# A nanobody against a YwqK family antitoxin

A phenylalanine set in an acidic loop marks this site on a YwqK family antitoxin from Eubacteriales. Nearby strands present a mixture of aromatic and charged side chains.

Target sequence: MERTAIDEAIILKKGINFDNLAFEYCSDRILDNYEENGGKPFTGITYELYDNGRISYYCYYVNGFSEGDFVKFYKDGTIRSISKMKRGKCTEETEWYQDGKIKEKGIYNCGICLSNEKWDEQGNLVYEKVSPTESEMLLIKKLSSVNYE

Starting nanobody: QVQLVESGGGSVQAGGSLRLSCAASGQTRRIAYLGWFRQAPGKEREGVAALDRFGSIRYYADSVKGRFTVSLDNAKNTVYLQMNSLKPEDTALYYCAALRIFSPDTYSPSEFGYWGQGTQVTVSA

Predicted complex (target, then binder):
């Protein structure tokens, strides 16, 4: 995963601060206003700000669910992590140290971690999960069978 | 903005129980997750338990599974942490925290943007 992001000025210009969005009743879906005020499923980019005015993250949404890049930043504006979102679920995430060295990489399905790697600040691999646990495998199978028609 | 206030900390002997409360106020309808974290002296802050805004459990630390229960009372905007079978190693400052956007990680302190001031739990041998 490449460590690249949309320019902050573009996000501030085209995005919506999350303070102006709302959750749908009994749902993870994001609306462009409270439901009782006629809010509709949000499509676009949302962000929040650190207290220093820099973007803390931006996230793409399609019809109220995150889709595409979810990018988080350190306070100095360098990229902290990039997550790939599909229908509100993270499928892949990479995190970097502030200096750009890789810190963590994860692959996910149905919210369950399939694999994960972590490095220290010197670049040494210090943790590795190559496959789901037996319990996780069973849960993935259950979630997959519930989602089949 | 979101404000979080913890209560219920105190001193208890090993094997005892405590119940922590965290009252949320402000823009509570824009919270995706609520969680409990703790920090022992000289150690890094760690995730203890987390749930989503519907009360569904998202995380328990392995060290507390079977002993701690997190729950949500939506009517009161209050999250609870029931701590049973307490051990001296549970001694820490306990924090309530909130995350406004959905994230695959609900256990890392760096993911949460709103924090309470903490409540002390001390467990004597």
């Amino acid at each position: 995963m490449e460590r690249t992001a949309i320019d902050e000025a573009i996000i501030l210009k085209k995005g919506i601060n999350f303070d102006n969005l709302a959750f749908e009743y009994c749902s993870d879906r994001i609306l462009d206003n409270y439901e009782e005020n006629g809010g509709k499923p949000f499509t676009g980019i949302t962000y929040e700000l650190y207290d220093n005015g820099r973007i803390s993250y931006y996230c793409y949404y399609v019809n109220g669910f995150s889709e595409g890049d979810f990018v988080k930043f350190y306070k100095d504006g360098t990229i902290r992590s990039i997550s790939k979102m599909k229908r509100g679920k993270c499928t892949e995430e990479t995190e970097w140290y502030q200096d750009g060295k890789i810190k963590e990489k994860g692959i996910y399905n149905c919210g369950i971690c399939l694999s994960n790697e972590k490095w220290d600040e010197q670049g040494n691999l210090v943790y590795e999960k190559v496959s789901p646990t037996e319990s996780e495998m069973l849960l993935i199978k259950k979630l997959s069978s519930v989602n089949y028609e | 903005q979101v404000q979080l206030v913890e209560s219920g900390g105190g001193s208890v002997q090993a094997g005892g129980s405590l119940r922590l409360s965290c009252a949320a106020s402000g823009q509570t309808r824009r919270i995706a997750y609520l969680g409990w974290f703790r920090q022992a002296p000289g150690k890094e802050r760690e995730g203890v338990a987390a749930l989503d805004r519907f009360g569904s459990i998202r995380y328990y630390a392995d060290s507390v599974k079977g002993r701690f229960t997190v729950s949500l009372d939506n009517a009161k905007n209050t999250v609870y942490l029931q701590m049973n079978s307490l051990k001296p190693e549970d001694t820490a400052l306990y924090y309530c925290a909130a995350l406004r956007i959905f994230s695959p990680d609900t256990y890392s302190p760096s993911e949460f943007g709103y924090w309470g001031q903490g409540t002390q739990v001390t467990v004597s041998a």

Residues are numbered sequentially along each chain. All structures and binding effects described here were computed, not measured.

At the start, that phenylalanine, target F23, met all three of the nanobody's binding loops (CDRs), through A32, R53 and F102. Each mutant was compared with the template, the best design up to that point.

## P to R at position 104

This CDR3 mutant was predicted to bind more tightly and became the template. Proline had rested against target C90. Arginine kept that contact and reached further, forming a salt bridge with target E93 and a hydrogen bond to target Y108. Its length and positive charge probably suited these polar partners.

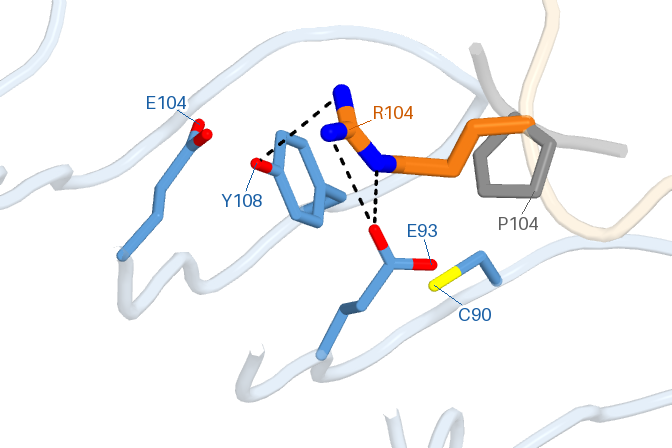
P to R at position 104 beside target C90, E93, E104 and Y108, with the old side chain gray, the new one orange and target residues blue. In every panel, a dashed line is a polar contact in that particular model; only those that persist from model to model count as bonds in the text.

## Y to R at position 114

The mutation, at the end of CDR3, ranked worse and was dropped. Tyrosine had hydrogen-bonded to target E48, whereas arginine found no lasting partner despite its complementary charge. Binder S103 also lost contact with target F70, S83 and M85.

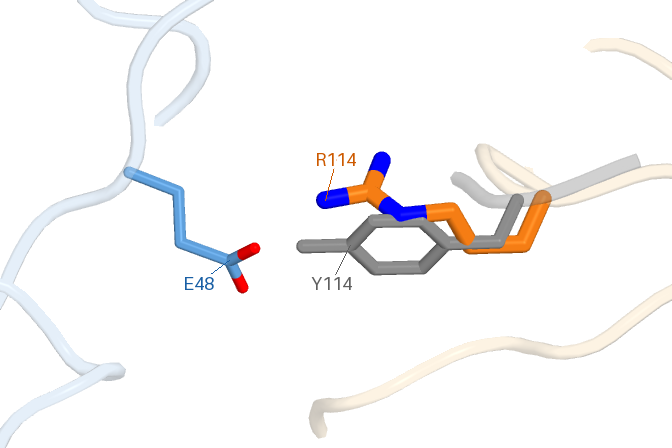
Y to R at position 114, with target E48.

## R to S at position 30

Serine in this CDR1 position gave a predicted gain and was carried forward. Arginine had hydrogen-bonded to target Y34 and the backbone of target D19 and L21. Serine instead lay against target F18, while the backbone of binder Q1 gained a hydrogen bond to target D19. A smaller residue may have let the nanobody settle more comfortably against this loop.

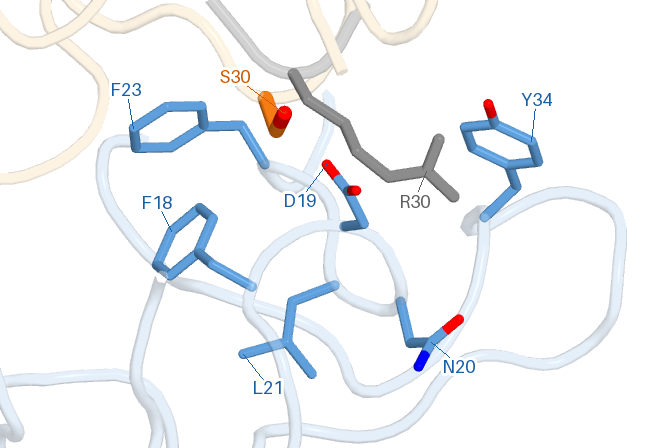
R to S at position 30, with target F18, D19, L21 and Y34.

## Y to R at position 114, with S30 present

On the new template, this mutation was inferior by the score and was set aside. Arginine now replaced the tyrosine's hydrogen bond with a salt bridge to target E48, but binder Q1 lost its bond to target D19, and binder I101 left target F18. Pairing the charges was apparently not enough.

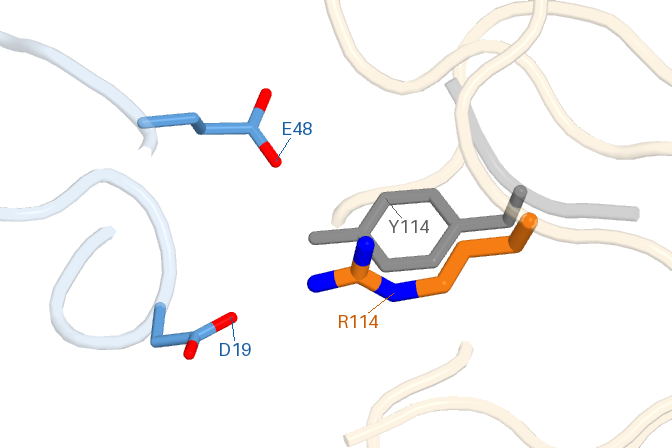
Y to R at position 114, with target D19 and E48.

## R to M at position 29

Methionine here in CDR1 was predicted to impair binding, so arginine stayed. Contact with target Y34 survived, as did a backbone hydrogen bond with target F23. The neutral side chain could not keep the salt bridge to target E36, a likely reason for the result.

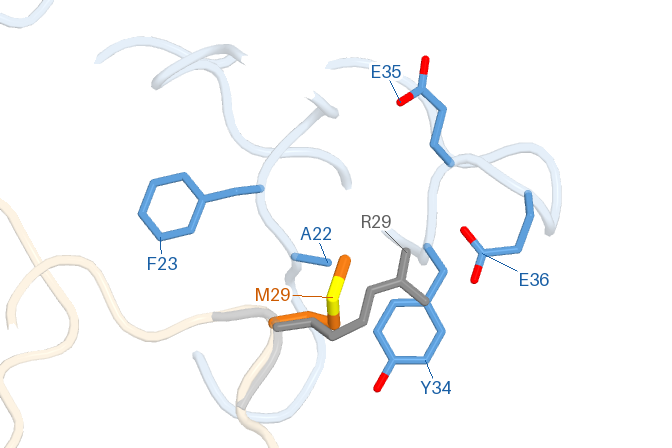
R to M at position 29, with target F23, Y34 and E36.

## R to Y at position 104

This mutant ranked far worse and was discarded. Arginine in the template formed salt bridges with target E93 and E104, while tyrosine made no persistent contact with the target. Binder S103 also lost its hydrogen bond to target K72.

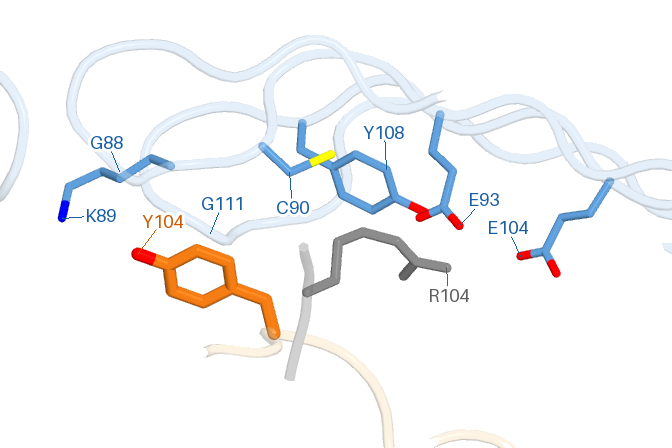
R to Y at position 104, with target C90, E93, E104 and Y108.

## F to P at position 102

Proline at this CDR3 position was predicted to improve binding and joined the template. Phenylalanine had by now only grazed target F70 and M85, and proline just brushed F70. The contacts did not explain the gain, though proline's restricted backbone may have steadied the loop.

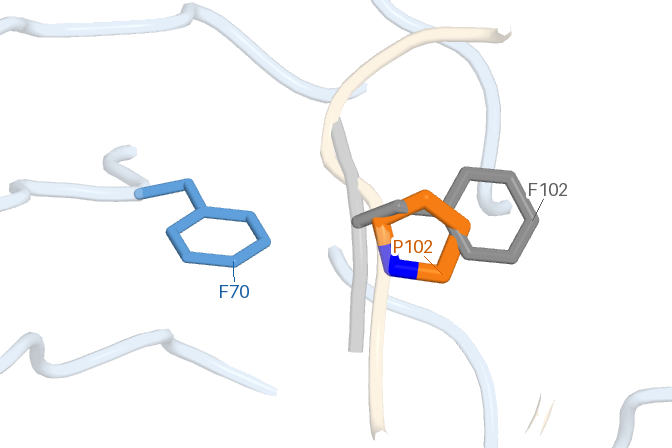
F to P at position 102, with target F70.

## S to F at position 103

The result of this CDR3 mutation was a predicted loss, and serine was retained. Serine had touched target F70 and hydrogen-bonded to target K72 and E93. Phenylalanine lay against target C59, S66, F70 and M85 but had no hydroxyl for those bonds. The added nonpolar contact seemed a poor exchange.

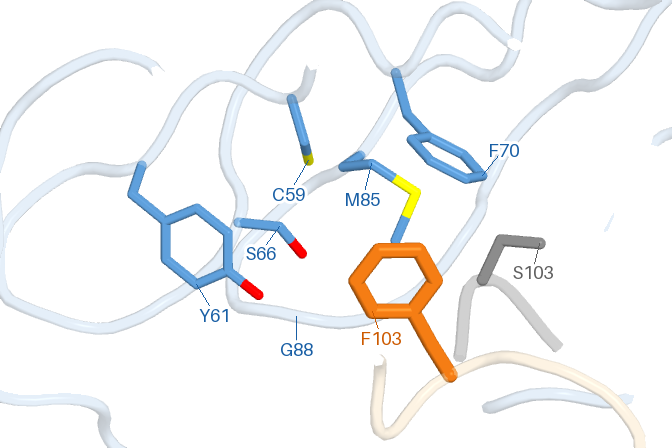
S to F at position 103, with the old binder laid onto the new pose beside target C59, S66, F70 and M85.

## Y to V at position 114

The valine mutant was predicted to bind much more weakly and was rejected. Short and nonpolar, valine could not replace the hydrogen bond to target E48. Binder S103 and R104 also lost interactions with target E93, suggesting effects along CDR3.

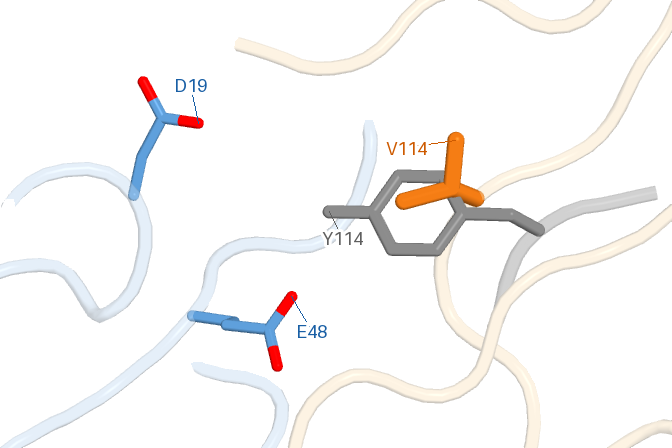
Y to V at position 114, with target D19 and E48.

## S to W at position 103

Tryptophan brought a large predicted loss and was not kept. It spread over target F70, K72, M85, C90 and E93 and made a backbone hydrogen bond with C90. However, serine's hydrogen bonds disappeared, and binder R104 no longer lay against target C90 and E93. As with phenylalanine, bulk may have crowded the neighbouring residue.

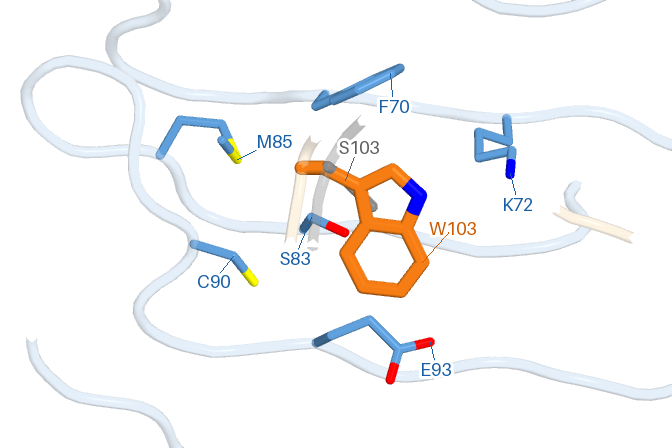
S to W at position 103, with target F70, K72, M85, C90 and E93.

## R to N at position 104

This mutant was far inferior by the score, leaving the template unchanged. Shorter and uncharged, asparagine kept none of arginine's contacts, and binder S103 lost its bonds to target K72 and E93. Polarity alone appeared insufficient.

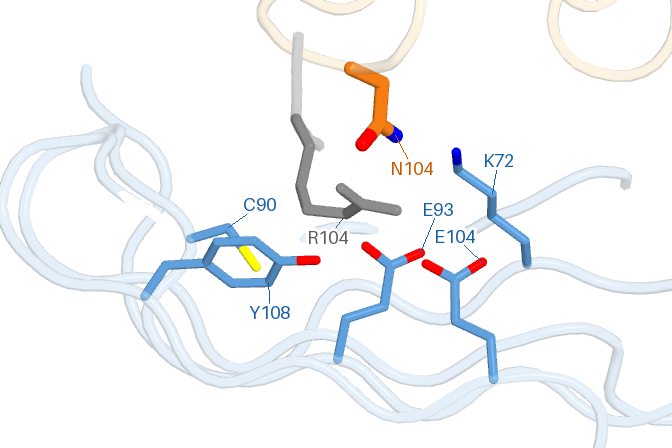
R to N at position 104, with target K72, C90, E93, E104 and Y108.

## Y to M at position 114

Methionine ranked worse, and tyrosine remained. The hydrogen bond to target E48 vanished with nothing in its place and no contact changes elsewhere. Since arginine had fallen short even when it reached E48, both the ring and the hydroxyl of tyrosine may have mattered.

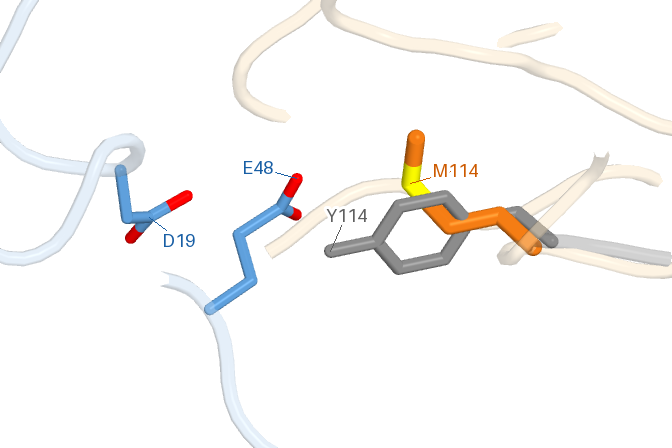
Y to M at position 114, with target D19 and E48.

## R to W at position 104

This mutation was predicted to impair binding severely and went no further. Tryptophan touched target M85, C90 and E93, but gave up the salt bridges and the hydrogen bond to target Y108. Every alternative at this position lacked a positive charge, which probably explained arginine's advantage.

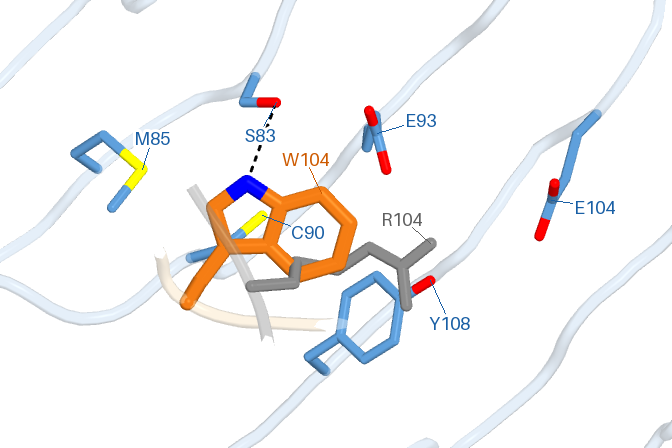
R to W at position 104, with target M85, C90, E93, E104 and Y108.

## R to N at position 29

The mutant was predicted to bind more weakly and was dropped. Like methionine, asparagine preserved contact with target Y34 but lost the salt bridge to target E36. No other contacts changed, strengthening the case for a positive charge here.

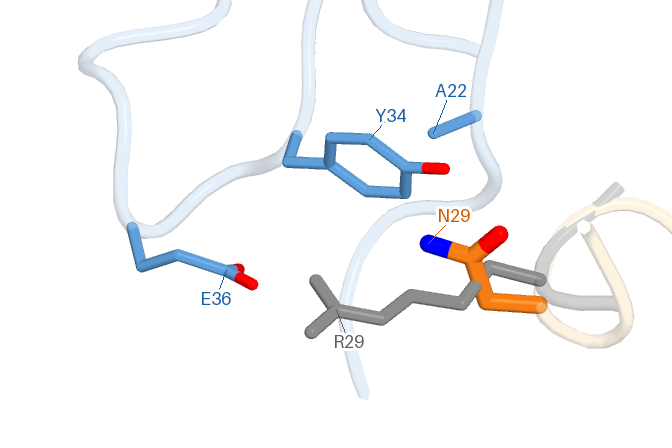
R to N at position 29, with target Y34 and E36.

## I to L at position 101

Leucine in this CDR3 position ranked far worse and was not adopted. Isoleucine had nestled among target F18, Y57, Y61 and F70. Leucine missed Y61, and binder S103 lost its bonds to target K72 and E93. The side chains are isomers, so the position of the branch probably governed the fit.

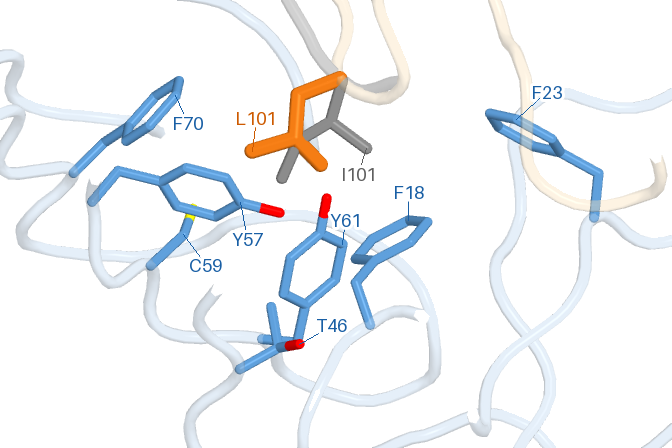
I to L at position 101, with target F18, Y57, Y61 and F70.

## F to E at position 54

This CDR2 mutation gave a predicted loss, so phenylalanine stayed. Its ring had rested on target C26 and S27, which glutamate scarcely reached. A negative charge may also have been unwelcome near target E24 and D28.

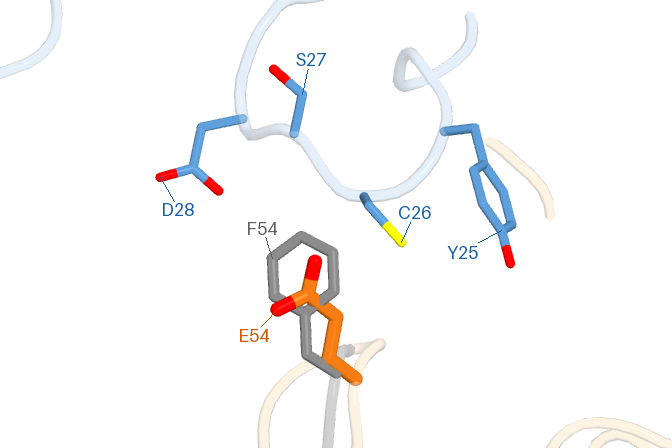
F to E at position 54, with target C26, S27 and D28.

## The final design

The best design combined R to S at position 30, F to P at position 102 and P to R at position 104. It ranked far better than the starting nanobody, and its interface was predicted with moderate confidence.

Final nanobody: QVQLVESGGGSVQAGGSLRLSCAASGQTRSIAYLGWFRQAPGKEREGVAALDRFGSIRYYADSVKGRFTVSLDNAKNTVYLQMNSLKPEDTALYYCAALRIPSRDTYSPSEFGYWGQGTQVTVSA

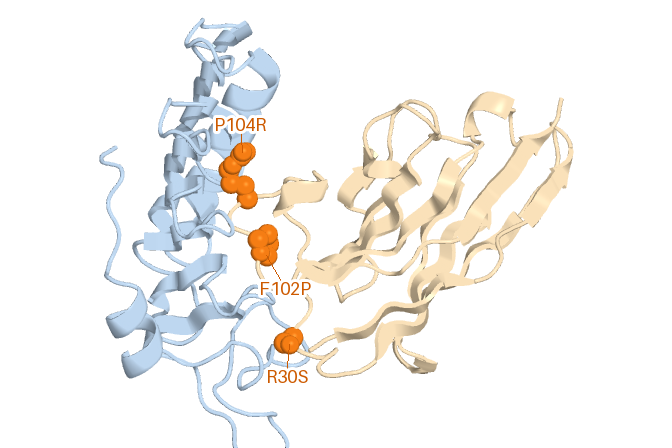
The final complex, with the target pale blue, the binder pale orange and the mutated side chains as orange spheres.

## What this target wants from a binder

The predictions favored CDR3 as the core of the interface: isoleucine at 101 among the target's aromatic rings, a small hydroxyl at 103 for target K72 and E93, arginine at 104 for target E93 and E104, and tyrosine at 114 for target E48. Outside CDR3, they favored arginine at 29 for target E36, serine at 30 and an aromatic ring at 54. Proline was preferred to phenylalanine at 102. Binder R53, R100 and E111 also made polar contacts but were never varied.

The changes to avoid, by these predictions, were removing the charge at 29 or 104, adding bulk at 103, shifting the branch at 101, replacing the tyrosine at 114 and placing an acid at 54.